Side-chain swaps in a minibinder against a phosphoesterase

The target was a phosphoesterase with the sequence: MKVLIISDNHGDKTILDEIKEKYQDQVDGMIHCGDSELNDTDGIWETYQPVEGNCDYYGDYPTERIVEIGDASFLVVHGHRHRVKQDLSYLAEAAQQKGLQFAFYGHTHIPKVDQIGDVYVINPGSIAQPRYPYSVGTYAVLEWTDTERRITYYDRDHQAYDELSQEL

The starting minibinder had the sequence: SQELKEKIKRIRKKTKEKYGNLKVDENFEKNYKKALKEFREAVKELREKGLEMDEEDVEDNLESLLSQEAAQKVVELKKKQ

All structures and effects on binding were computed, and none was tested by experiment.

In round 1, the Gln72→Asn swap was predicted to enhance affinity. Gln72, in binder helix 4, had hydrogen-bonded to the backbone of target Pro130. Asn72 instead bonded to the backbone of target Tyr132 and packed against that residue, suggesting that the shorter amide fitted this loop better. The variant became the parent, the design on which further swaps were made.

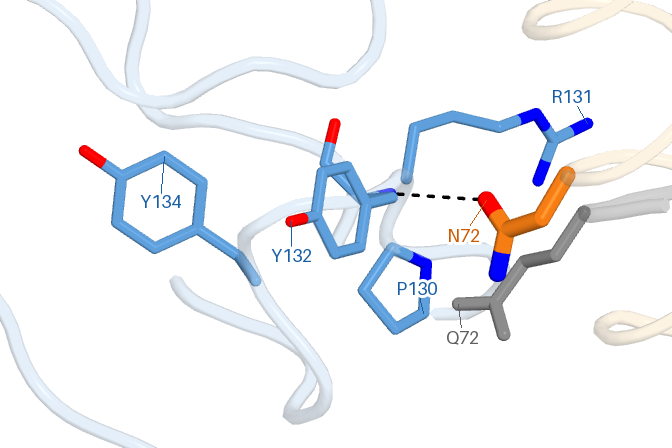
Gln72→Asn, with the old side chain gray, the new one orange, and target Pro130, Arg131, Tyr132 and Tyr134 blue. Each close-up shows one of several predicted models, with close polar atoms joined by dashes; the discussion ignores those that don't recur across predictions.

In round 2, Gln68→Ser probably loosened binding, according to the model. Gln68, in helix 4, had rested against target Gln129 and hydrogen-bonded to the Pro130 backbone. Serine, apparently too short, only grazed them, and Gln68 was retained.

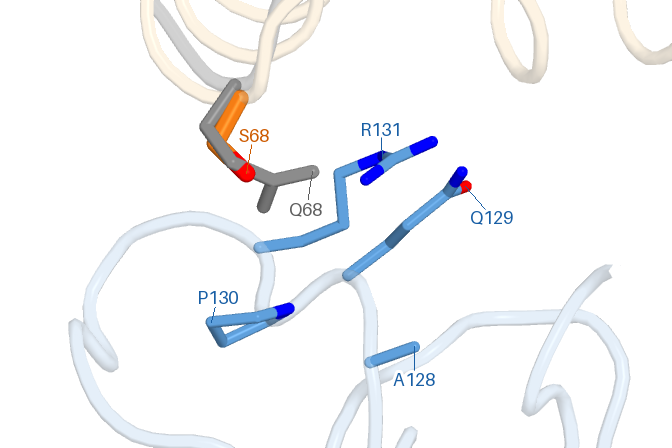
Gln68→Ser beside target Gln129, Pro130 and Arg131.

For Glu52→Trp in round 3, binding was expected to fall sharply. Neither side chain made much contact from this binder loop. Elsewhere, binder Lys5 lost its salt bridge to target Asp60, binder Met53 left target Tyr57, and binder Glu56 switched from target Lys85 to Arg81. The bulky indole may have acted indirectly, and it was rejected despite new helix 1 contacts with target Tyr58.

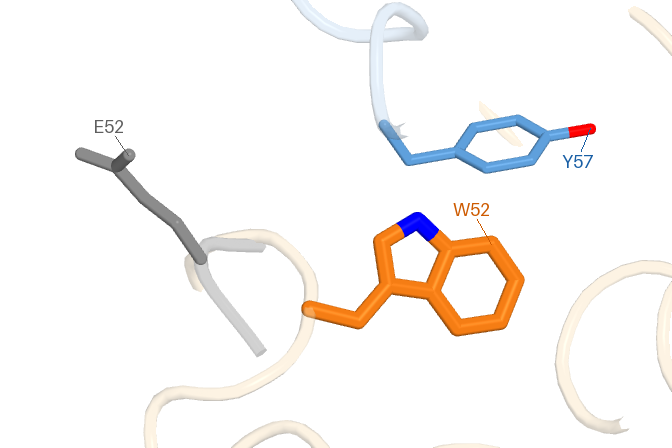
Glu52→Trp near target Tyr57, with the old binder laid onto the new pose.

In round 4, Lys9→Gly, Asp54→Leu and Asp57→Lys were predicted to make a far poorer binder than the parent. Gly9, in helix 1, scarcely reached target Tyr58, against which lysine had packed. Loop residue Asp54 and helix 3 residue Asp57 had both paired with target Arg81. Those salt bridges vanished, and Lys57 lay against target Asn54 and His80 without the former hydrogen bond to Asn54. Lost charge complementarity plausibly contributed, although no swap was isolated. None was kept.

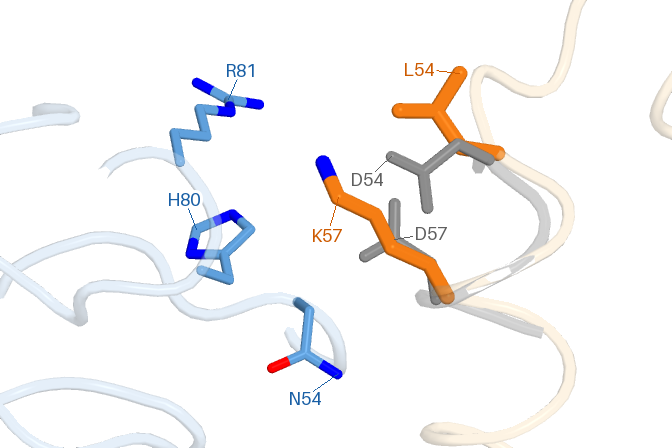
Asp57→Lys and Asp54→Leu with target Asn54, His80 and Arg81.

In round 5, Met53→Phe, Ser64→Asp and Asn72→Glu amounted to a loss in predicted binding. In the binder loop, Phe53 leaned on target Tyr57 as methionine had. Asp64, in helix 3, hydrogen-bonded to serine's former partners, target His10 and Gln129, but brought its charge near target Glu37, while Glu72 gave up the contacts with target Tyr132. Either could have been costly, and the parent stood.

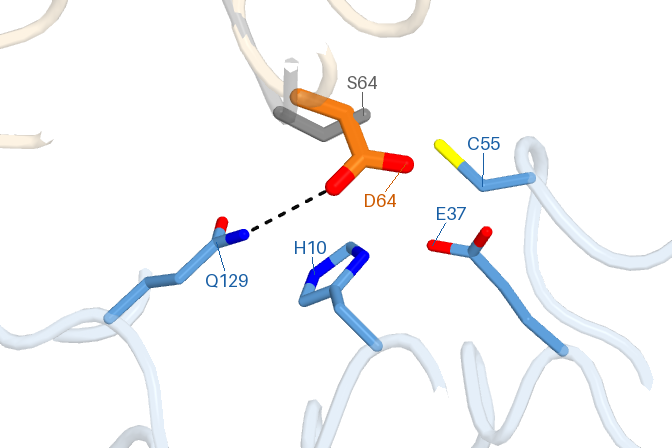
Ser64→Asp among target His10, Glu37, Cys55 and Gln129.

In round 6, Asp60→Pro greatly reduced predicted affinity. Binder Asp60, in helix 3, had made a hydrogen bond to target Asn54 and a salt bridge to target Lys85. The variant could not be placed reliably, so helix disruption by proline, which lacks a backbone amide hydrogen, remained an inference. It was discarded.

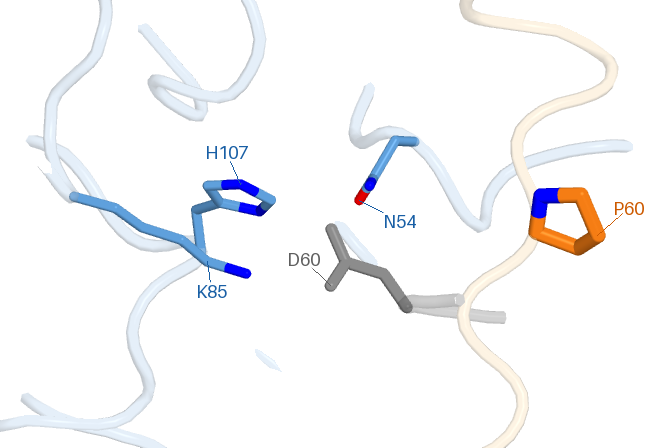
Asp60→Pro laid onto the parent's pose, near target Asn54, Lys85 and His107.

In round 7, Asp60→Thr probably left modeled binding about as tight. The binder shifted, and Thr60 exchanged target Asn54 and Lys85 for packing against target His10 and hydrogen bonds to Gln129 and Arg131. Other contacts came and went, perhaps balancing out. The aspartate thus appeared replaceable, but it stayed in the parent.

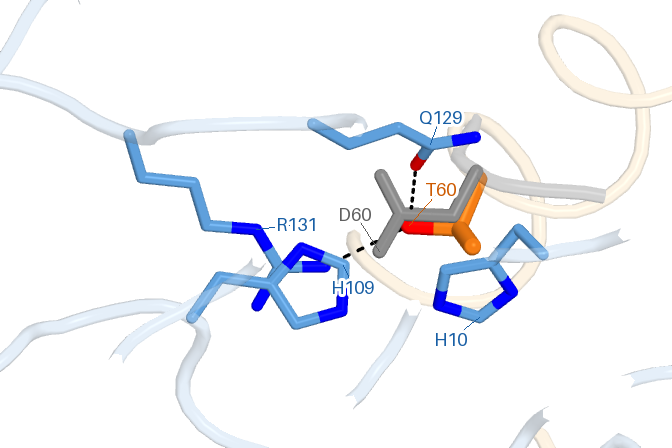
Asp60→Thr near target His10, Gln129 and Arg131, with the old binder laid onto the new pose.

For Lys9→Leu in round 8, binding was expected to rise. Lysine had packed against target Tyr58 alone, whereas leucine engaged both Tyr57 and Tyr58. A branched, nonpolar side chain presumably suited these aromatic rings, and Leu9 was carried forward.

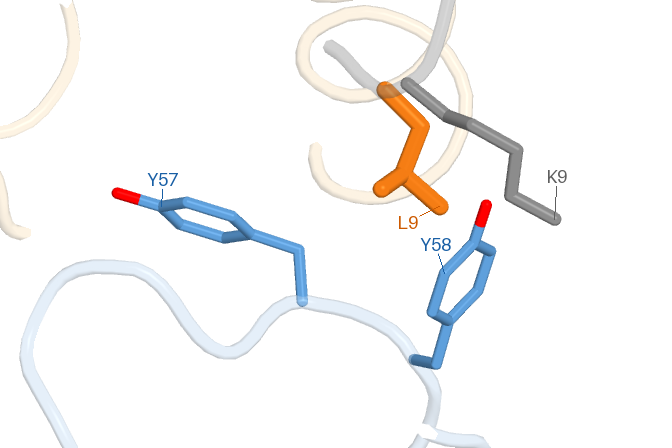
Lys9→Leu beside target Tyr57 and Tyr58.

In round 9, Lys5→Ala, Asp57→Ser and Ser64→Thr were predicted to give a poorer binder. Ala5, in helix 1, touched target Tyr57 and Tyr58 but lacked lysine's bonds to target Asp60 and the Gly59 backbone. Ser57 lost the bonds to target Asn54 and Arg81, while Thr64 added packing against target His10. The polar losses may have dominated, and the set was dropped.

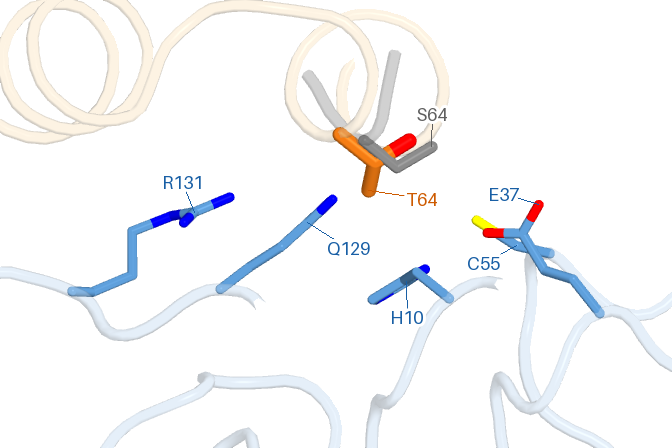
Ser64→Thr among target His10, Glu37, Cys55 and Gln129.

In round 10, Lys33→Gln counted as neutral for predicted binding. Neither residue at this helix 2 position made lasting contact with the target, and the parent was unchanged.

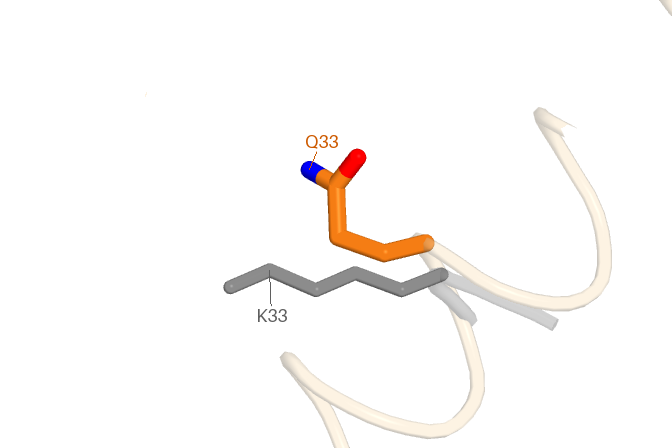
Lys33→Gln, with no target residue near enough to draw.

In round 11, Glu6→Lys had little effect on computed affinity. Although in helix 1, neither side chain engaged the target steadily, which probably explained why charge reversal was tolerated. Glu6 was retained.

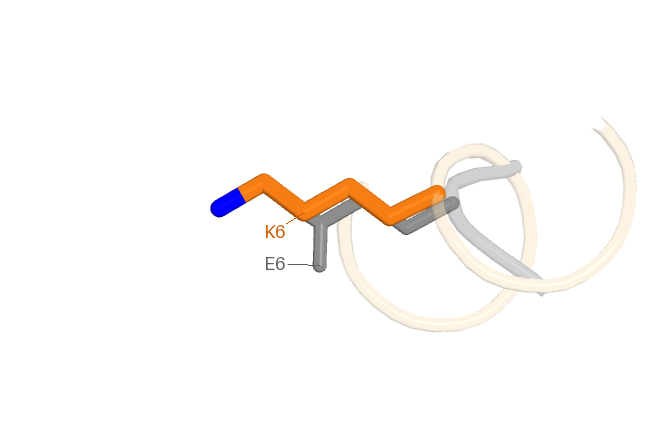
Glu6→Lys, with no target residue within drawing range.

In round 12, Ala71→Glu probably weakened binding, as modeled. Alanine, in helix 4, had only brushed target Arg131, whereas glutamate formed a salt bridge with it and lay against target Gln129. However, binder Gln68 lost its hydrogen bond to that arginine, and binder Arg12 and Asn61 lost interactions with target Tyr57. The new bridge seemingly displaced more useful contacts, and the swap was not adopted.

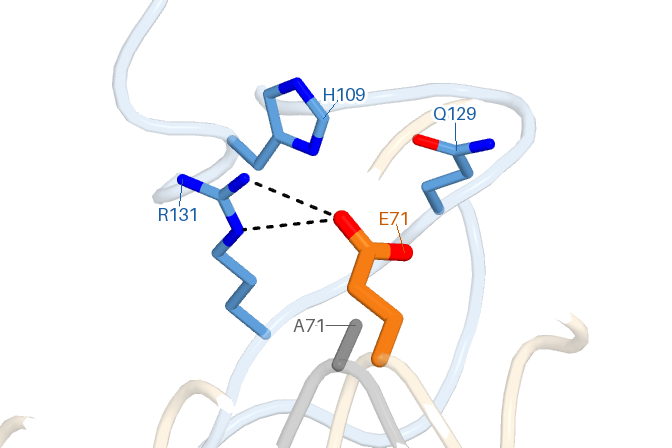
Ala71→Glu with target His109, Gln129 and Arg131.

For Glu63→Leu, Ser64→Val and Lys79→Ala in round 13, the model expected binding to rise. Val64 preserved the backbone hydrogen bond to target Gln129 and nestled against target His10 and Cys55. Ala79, in helix 4, met target Tyr132, which lysine had not, while position 63, in helix 3, still only skimmed target Arg131. Binder Arg12 and Asn72 gained bonds to the target backbone, although binder Leu51 and Met53 left target Tyr57. Added nonpolar packing may have helped, but credit could not be divided. All three swaps entered the parent.

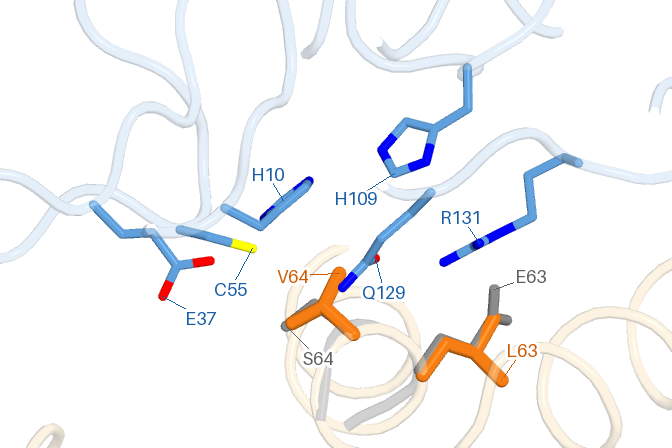
Ser64→Val and Glu63→Leu with target His10, Cys55, Gln129 and Arg131.

In round 14, Asn61→Leu was predicted to leave a poorer binder than the parent. Asn61, in helix 3, had hydrogen-bonded to target Tyr57 and the Asn54 backbone. Leucine packed against target Cys55 instead, and binder Asp57 also lost its hold on target Asn54. The site appeared to need a polar side chain, and Asn61 stayed.

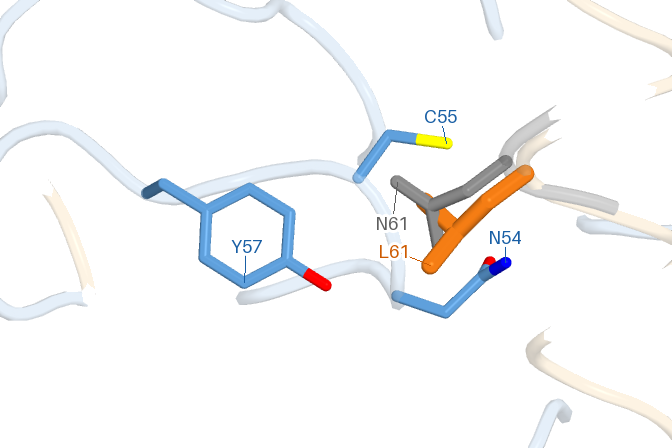
Asn61→Leu beside target Asn54, Cys55 and Tyr57.

In round 15, Lys5→Trp, Asp60→Asn and Gln68→Met amounted to a heavy loss in predicted binding. They removed the charges that had paired with target Asp60 and Lys85, and the amide that had bonded to target Pro130 and Arg131. No trustworthy pose emerged, so new contacts could not explain the result. The parent was kept.

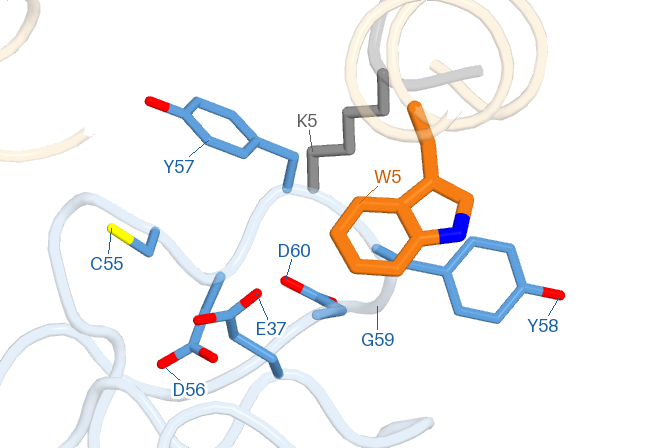
Lys5→Trp with target Tyr57, Tyr58, Gly59 and Asp60.

In round 16, Asn61→Leu, Val64→Asp and Gln68→Pro greatly reduced computed affinity. Leu61 again traded hydrogen bonds for contact with target Cys55. Asp64 kept valine's packing and paired with target Arg131 but sat near the like-charged target Asp35, while Pro68 let go of target Gln129, Pro130 and Arg131. Each could have contributed, and none was retained.

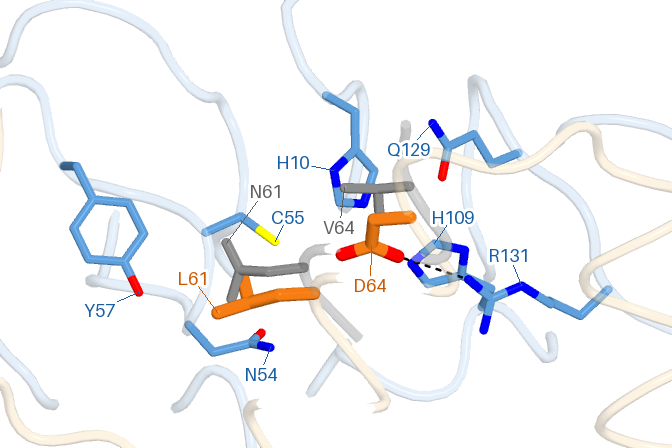
Val64→Asp and Asn61→Leu among target His10, Asn54, Cys55, Tyr57 and Arg131.

In round 17, Ile8→Leu, Gln68→Pro and Val75→Ile probably left binding much weaker, according to the model. Leu8, in helix 1, preserved packing against target Tyr57. Pro68 again made no lasting contact, and Ile75, in helix 4, lost valine's contact with target Tyr132. Binder Asn72 also lost its packing, suggesting that proline disturbed this helix, although that swap was never tested alone. The set was rejected.

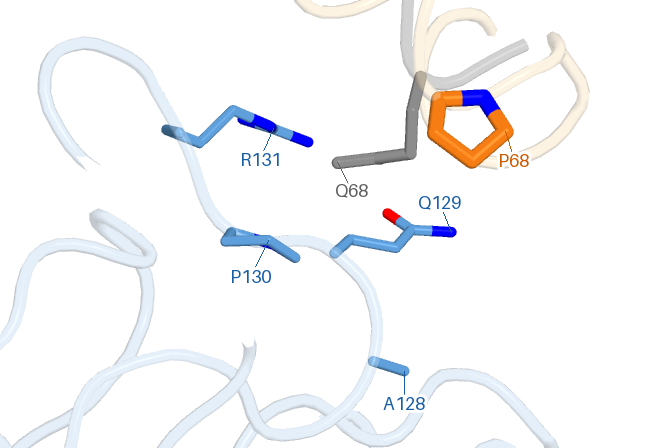
Gln68→Pro beside target Gln129, Pro130 and Arg131.

The best design carried Lys9→Leu, Glu63→Leu, Ser64→Val, Gln72→Asn and Lys79→Ala. Its interface was modeled with confidence, and it was predicted to bind far better than the starting design. Its sequence was: SQELKEKILRIRKKTKEKYGNLKVDENFEKNYKKALKEFREAVKELREKGLEMDEEDVEDNLLVLLSQEAANKVVELKAKQ

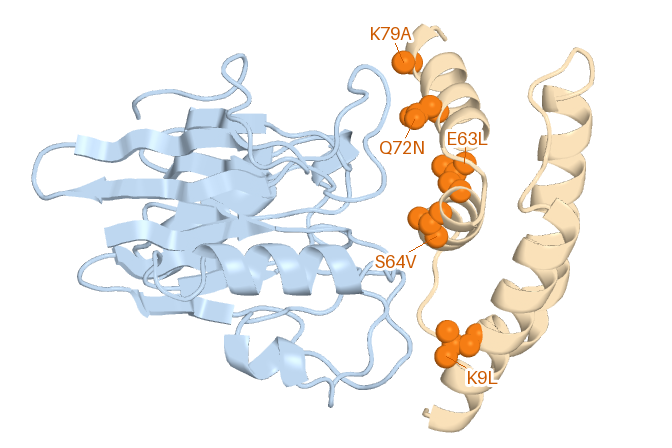
The final complex, with the target pale blue, the binder pale orange and the side chains that differ from the start as orange spheres.

Overall, the predictions favored an interface spread over three binder helices. In helix 1, nonpolar Ile8 and Leu9 covered the target's Tyr57–Tyr58 patch, flanked by basic Lys5 and Arg12, which paired with target Asp60 and Glu37. In helix 3 and the preceding loop, acidic residues at 54, 56, 57 and 60 complemented target Arg81 and Lys85, although threonine was tolerated at 60. A hydrogen-bonding amide was preferred at 61, and valine fitted at 64, though it was tested only in combination. Helix 4 held the target's Gln129–Tyr132 loop through a long amide at 68 and a short one at 72, with Val75, Glu76 and Ala79 against the tyrosine.

The predictions disfavored proline at binder position 60, tryptophan at 52, leucine at 61, serine at 68 and glutamate at 71, despite its added salt bridge. Less conclusively, the combined swaps argued against proline at 68, aspartate at 64 near the target's acidic residues, and removal of the charges facing target Arg81.